# Tuning a nanobody against a Lactococcus FeS cluster biogenesis protein

The starting design is a 122-residue nanobody whose three binding loops, the CDRs, gather around a short target helix. The target is an FeS cluster biogenesis domain-containing protein from Lactococcus, possibly just one domain of it.

Target sequence: MKITFDDKILAKVADFSDADLVLDFDNTIGENGRPVEGCSIGTNYRLIAINKGTVPESFDTVIDSNFAPLHFKKYGQMFLTKDMTLSEDSVRRVQLKESGEVIDSNVQILDYRQV

Starting nanobody: DVQLVESGGGSVQAGGSLRLSCAASGRTSGVYVMAWFRQAPGKEREFVVAINRRSDFTSYADSVKGRFTISVDNAKDTVYLQMNSLKPEDTAVYYCAAMDRSSRSGKEFVYWGLGTQVTVSS

In silico complex, binder last:
Amino acid sequence: MKITFDDKILAKVADFSDADLVLDFDNTIGENGRPVEGCSIGTNYRLIAINKGTVPESFDTVIDSNFAPLHFKKYGQMFLTKDMTLSEDSVRRVQLKESGEVIDSNVQILDYRQV
Amino acid sequence: DVQLVESGGGSVQAGGSLRLSCAASGRTSGVYVMAWFRQAPGKEREFVVAINRRSDFTSYADSVKGRFTISVDNAKDTVYLQMNSLKPEDTAVYYCAAMDRSSRSGKEFVYWGLGTQVTVSS
Repeated sequence: MKITFDDKILAKVADFSDADLVLDFDNTIGENGRPVEGCSIGTNYRLIAINKGTVPESFDTVIDSNFAPLHFKKYGQMFLTKDMTLSEDSVRRVQLKESGEVIDSNVQILDYRQV
Repeated sequence: DVQLVESGGGSVQAGGSLRLSCAASGRTSGVYVMAWFRQAPGKEREFVVAINRRSDFTSYADSVKGRFTISVDNAKDTVYLQMNSLKPEDTAVYYCAAMDRSSRSGKEFVYWGLGTQVTVSS
């Protein structure tokens, strides 16, 4: 299972090389980079940078990418496909796609690293 | 709209086998996950197994691993549940469910069948 970032996405995440990346589908990661209680399925996927070494244990699998490993909850693999692309469209929305299928048309890219 | 129709339920002795089918019809192009749930009398509905029909990724409840197998025929928009080594605890109404990419989050089971009864006697 792999997500390929296009050049626009690579530029957006270029500063995150010193972070761990999480792909969150159920609002687990709060703004402090830590898990919150009472998680529920979110409207959109969130690609979140958090401090290196702070990935919660519930993120128990990794999705490969052309930038960095994406930490993910294994259960969420049910919602995804084998070969995906993350790209920015002409109106600056971030899209997660597989071939002719849009998985999410408004992916959020968030920096929740702590000073 | 999508309609889900289960079939193949019935009565069997413990240790026996049954094969359930769930046929999807209507606007099925957005349906990407199909699943089985079950509900025994007096219990909450529980997850049994799901398949992503695009990736073939499967997820099984621990209680059925090694005994149940899900498969899909995409040409017929149909999933099958092969149930082997059946136990009295497997007695329930089995419901087919589906996720659609066009639903609000795209991660919810929004289509449900009416269910098919499976009875396993000791």

All structures here are computer models, and their scores predict binding effects without any measurement. Numbering is sequential along each chain, with no antibody scheme applied.

On the helix, target Met78 meets binder Val33, Ala50 and Phe57, while target Phe79 meets binder Tyr32, Met99, Arg101 and Lys107. Binder Asn52 and Arg101 hydrogen-bond to the target backbone, and binder Arg54 and Arg101 form salt bridges with target Glu101.

Each mutant changes the nanobody and is compared with the current lead, initially the starting design.

## Isoleucine 51 to proline, serine 55 to glycine

What follows from reshaping the CDR2 backbone?

Prediction: The mutant scores far below the current lead, with no reliable pose. Binder Ile51 only grazes target Met78, and binder Ser55 rests on target Thr81. Proline restricts a backbone and glycine loosens it, so either could distort the loop.

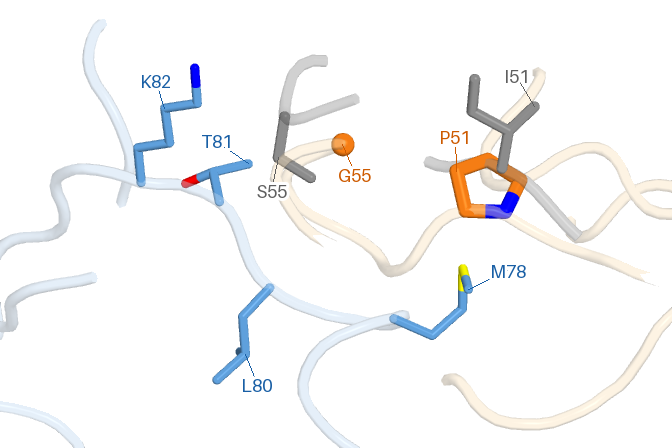
Positions 51 and 55 as proline and glycine, overlaid on the earlier pose near target Met78 and Thr81, with old side chains gray, new ones orange and target residues blue. These views use one predicted model apiece and draw its polar contacts as dashes; only those that persist from model to model count as bonds in the text.

## Asparagine 52 to arginine, arginine 101 to asparagine

Can CDR2 and CDR3 trade side chains?

Prediction: This pair lands far below the current lead, its placement uncertain. Binder Asn52 bonds to the backbone of target Met78 and Leu80, and binder Arg101 to that of target Phe79. Arginine may be too long for the first job, or asparagine too short for the second.

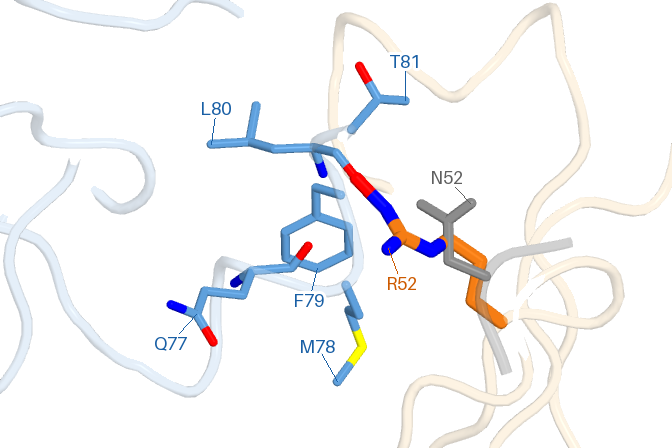
Asparagine 52 to arginine, beside target Met78, Phe79 and Leu80.

## Alanine 50 to serine

What does one added hydroxyl do in CDR2?

Prediction: It scores far below the current lead and leaves the docking unresolved. Binder Ala50 sits against target Met78, where a hydroxyl would probably shed water without finding a good partner.

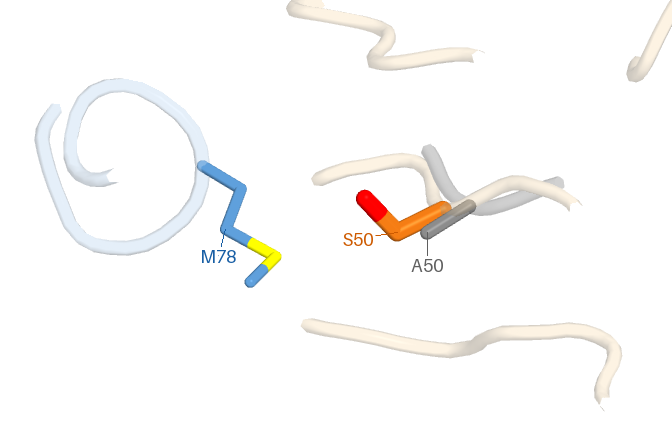
Alanine 50 to serine, beside target Met78.

## Arginine 101 to leucine

How does a hydrophobic side chain fare here in CDR3?

Prediction: The score falls far below the current lead's, and no dependable complex emerges. Besides its backbone bond and salt bridge, binder Arg101 lies along target Ile103. Leucine could supply nonpolar contact but neither polar interaction, suggesting that reach and polarity matter.

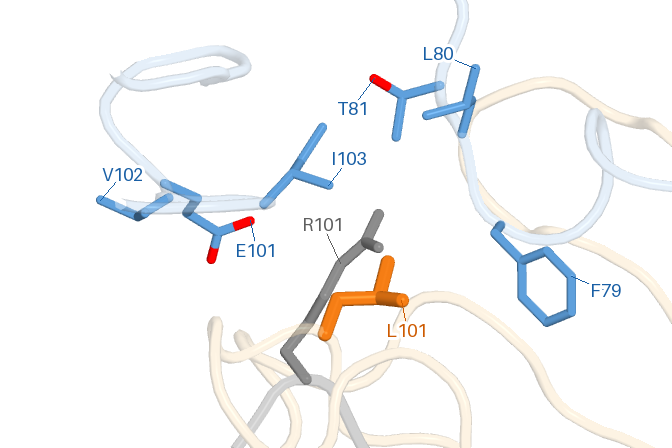
Arginine 101 to leucine, near target Phe79, Glu101 and Ile103.

## Serine 105 to aspartate, lysine 107 to phenylalanine

What about an acid and a ring in CDR3?

Prediction: Together they score far below the current lead, without a settled pose. Binder Ser105 is peripheral, but binder Lys107 nestles among target Phe25, Ile41, Tyr45 and Phe79 and bonds to the target's Gly42 backbone. Phenylalanine's side chain cannot donate that bond, though the aspartate may also hurt.

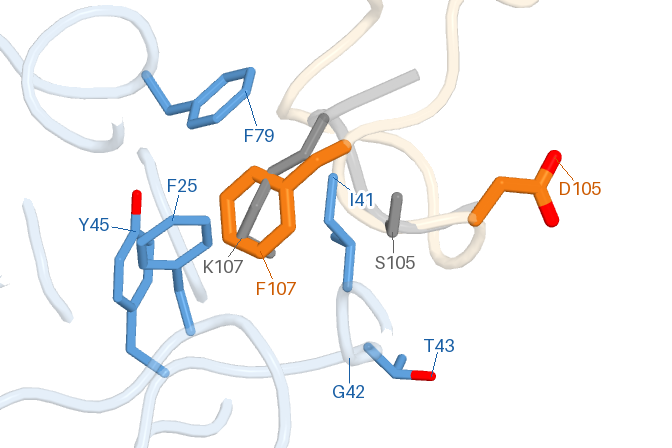
Serine 105 to aspartate and lysine 107 to phenylalanine, near target Phe25, Gly42 and Tyr45.

## Serine 55 to tyrosine

How does a larger side chain do in CDR2?

Prediction: Tyrosine scores far below the current lead, and the model cannot place the binder reliably. Where serine fits against target Thr81, a rigid ring may be too bulky.

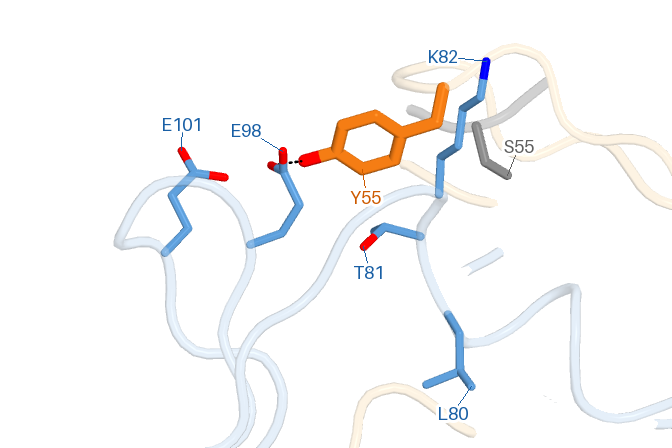
Serine 55 to tyrosine, near target Leu80, Thr81 and Lys82.

## Arginine 54 to tyrosine

What happens when CDR2 swaps a charge for a ring?

Prediction: The mutant scores below the current lead. Binder Arg54 forms salt bridges with target Glu98 and Glu101, whereas tyrosine only brushes target Thr81. The lost charge pairing is the likely cost.

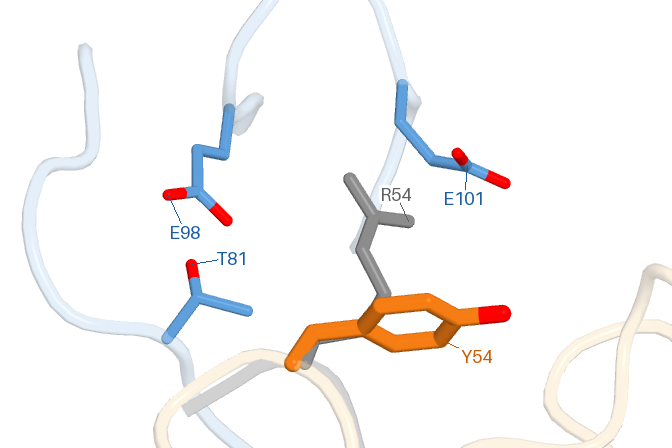
Arginine 54 to tyrosine, with target Thr81, Glu98 and Glu101.

## Tyrosine 32 to arginine, isoleucine 51 to phenylalanine

What if CDR1 gives up a ring and CDR2 acquires one?

Prediction: The result is far below the current lead, with no trustworthy pose. Arginine may poorly replace binder Tyr32 against target Phe79, or phenylalanine may crowd CDR2 near target Met78.

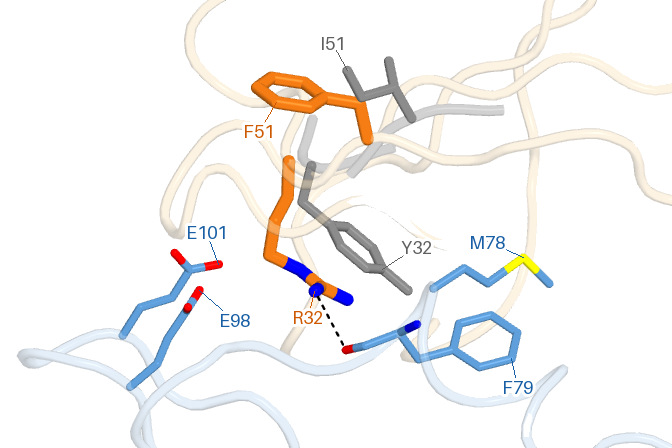
Tyrosine 32 to arginine and isoleucine 51 to phenylalanine, near target Met78 and Phe79.

## Isoleucine 51 to tryptophan

How does this CDR2 position respond when changed alone?

Prediction: Tryptophan scores far below the current lead, its docking undetermined. Isoleucine's faint contact with target Met78 cannot explain that. It may instead support the nanobody's own loop structure.

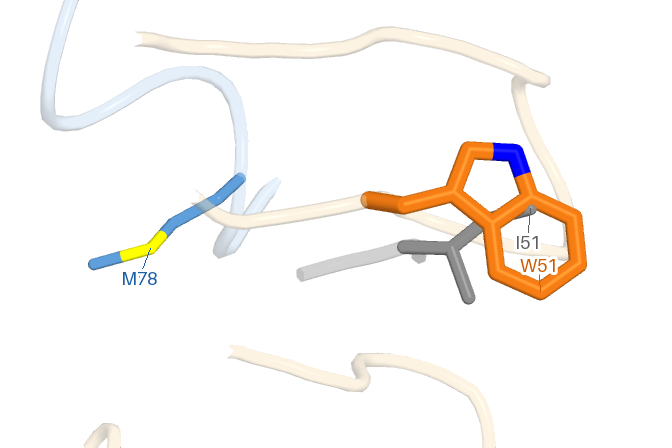
Isoleucine 51 to tryptophan, near target Met78.

## Isoleucine 51 to leucine, arginine 54 to proline

What comes of pairing an isomer with a proline in CDR2?

Prediction: This mutant scores far below the current lead and finds no clear pose. Proline removes the charge facing target Glu98 and Glu101 and may bend the loop. The leucine's share is unknown.

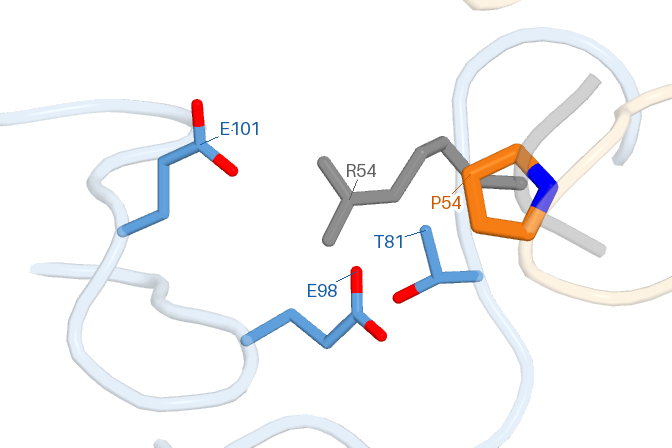
Arginine 54 to proline, with target Thr81, Glu98 and Glu101.

## Isoleucine 51 to tyrosine, serine 59 to lysine

What do larger residues do at both ends of CDR2?

Prediction: They score far below the current lead, leaving the arrangement in doubt. Both original residues merely skim target Met78, so contacts explain little. Disturbed support at binder position 51 is again possible.

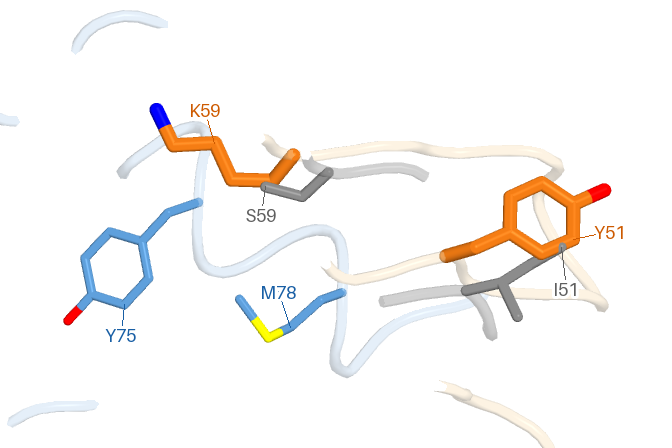
Isoleucine 51 to tyrosine and serine 59 to lysine, near target Tyr75 and Met78.

## Phenylalanine 57 to glutamate, lysine 107 to phenylalanine

What if a ring leaves CDR2 and another enters CDR3?

Prediction: The pair scores far below the current lead, with no convincing placement. Binder Phe57 covers target Gln77 and Met78, a job ill suited to a charged glutamate. Losing lysine's bond to target Gly42 could equally be responsible.

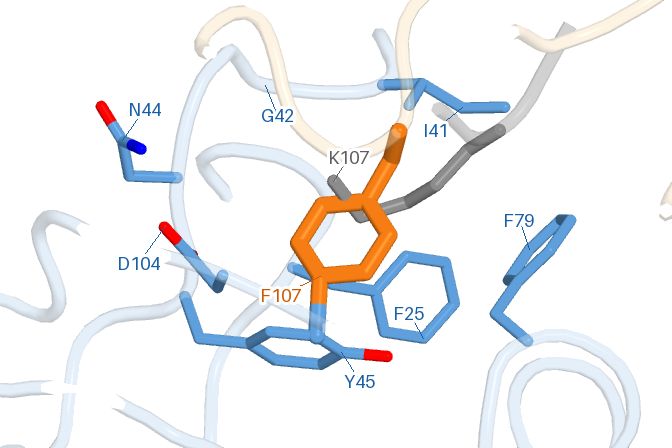
Lysine 107 to phenylalanine, among target Phe25, Gly42, Tyr45 and Phe79.

## Tyrosine 32 to arginine, valine 33 to glutamine

How does a more polar CDR1 perform?

Prediction: It scores far below the current lead, and its pose is unreliable. Binder Tyr32 and Val33 lie against target Phe79 and Met78, respectively, and flexible polar replacements probably suit that oily surface less well.

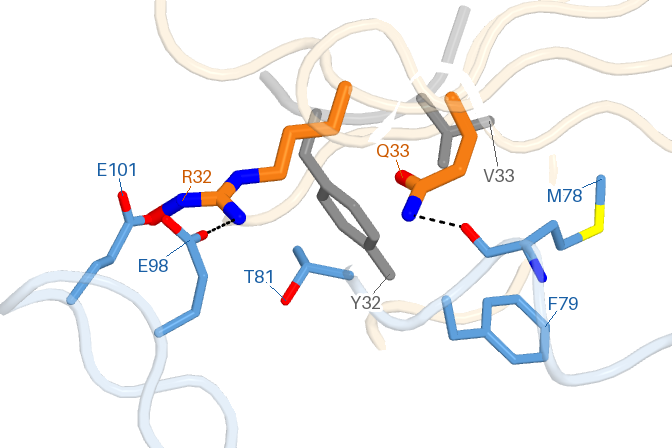
Tyrosine 32 to arginine and valine 33 to glutamine, near target Met78 and Phe79.

## Valine 33 to alanine, phenylalanine 57 to tyrosine

What about trimming CDR1 and adding a hydroxyl to CDR2?

Prediction: The mutant scores far above the current lead and replaces it, carrying both changes forward. Binder Ala33 retains only slight contact with target Met78. Binder Tyr57 keeps the contacts with target Gln77 and Met78 and adds a hydrogen bond to the target's Lys74 backbone, while binder Arg54 settles against target Thr81. Extra room, the hydroxyl or both could explain the gain.

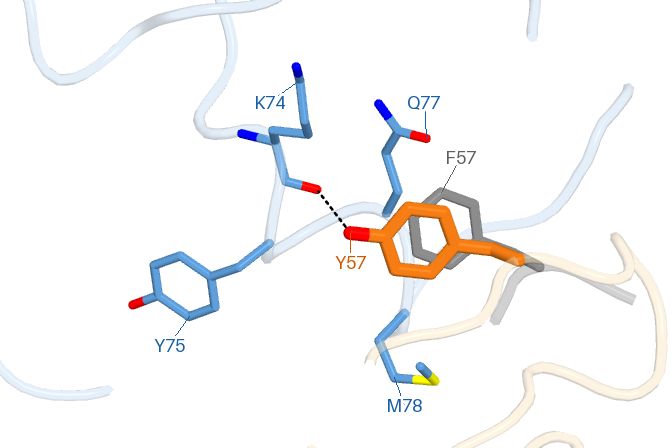
Phenylalanine 57 to tyrosine, with target Lys74, Tyr75, Gln77 and Met78.

## Tyrosine 32 to histidine

How does a different ring compare in CDR1?

Prediction: Histidine scores far below the current lead. It still meets target Phe79, and binder Asn52 and Lys107 even gain bonds to the target backbone, so contacts do not explain the drop. The smaller, more polar ring may cover target Phe79 less well.

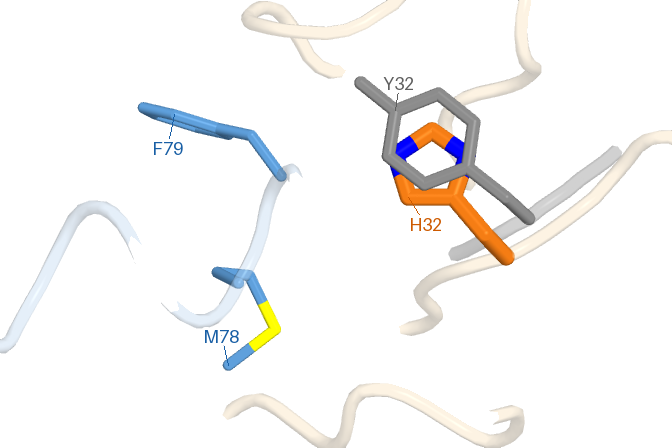
Tyrosine 32 to histidine, beside target Met78 and Phe79.

## Serine 55 to asparagine

What does an amide do at this CDR2 position?

Prediction: Asparagine scores above the current lead and is carried forward. It keeps serine's contact with target Thr81 and adds hydrogen bonds to the backbone of target Gln77 and Leu80. A compact amide seems to reach groups serine misses, without tyrosine's bulk. Binder Asn52 also gains a backbone bond to target Gln77, while binder Tyr57 loses its bond to target Lys74 and gains contact with target Tyr75.

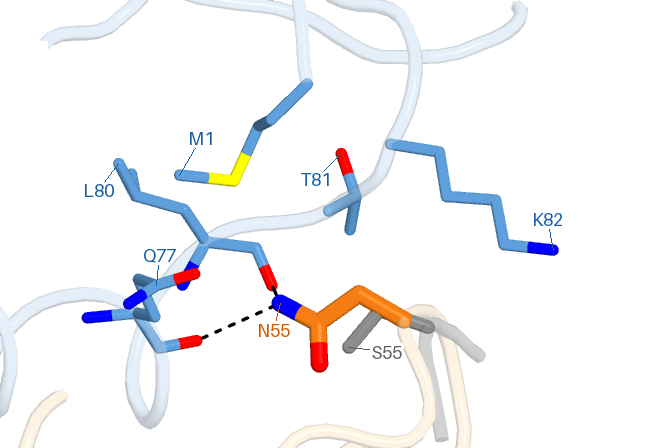
Serine 55 to asparagine, with target Gln77, Leu80 and Thr81.

## Serine 105 to phenylalanine

What does a ring do here in CDR3?

Prediction: This change scores below the current lead. Serine lightly touches target Ile41, Gly42 and Thr43, but phenylalanine makes no lasting target contact, probably leaving a hydrophobic ring exposed.

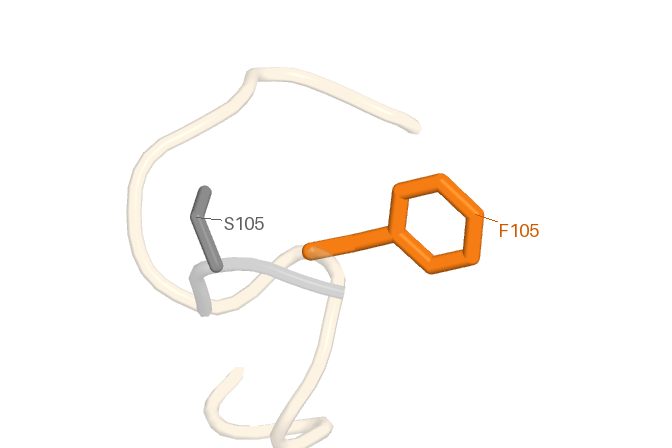
Serine 105 to phenylalanine, with the old binder overlaid on the new pose and no target residue near enough to draw.

## What this target wants

The best design combines valine 33 to alanine, phenylalanine 57 to tyrosine and serine 55 to asparagine. It scores far above the start, with a confidently predicted interface.

Final nanobody: DVQLVESGGGSVQAGGSLRLSCAASGRTSGVYAMAWFRQAPGKEREFVVAINRRNDYTSYADSVKGRFTISVDNAKDTVYLQMNSLKPEDTAVYYCAAMDRSSRSGKEFVYWGLGTQVTVSS

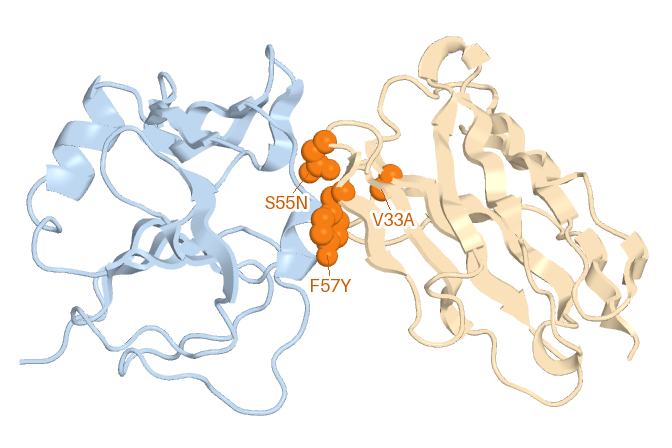
The final complex, with the target pale blue, the binder pale orange and the changed side chains as orange spheres.

The predictions favor close, largely nonpolar cover for the target helix: binder Ala50 and Tyr57 on target Met78, and binder Tyr32 and Met99 on target Phe79. Alanine at binder position 33 is supported only alongside Tyr57.

Around that core, they favor hydrogen bonds to the target backbone, from compact amides at binder positions 52 and 55 and long, basic side chains at 101 and 107. Binder Arg54 supplies the salt bridge to target Glu101. The evidence for binder Asn52 and Lys107 rests on contacts and paired changes, and Met99 is never varied.

In the binder, the predictions argue against a hydroxyl at position 50, histidine at 32, leucine at 101 and bulky rings at 51, 54, 55 or 105. Ile51 appears worth keeping despite its minimal contact with the target.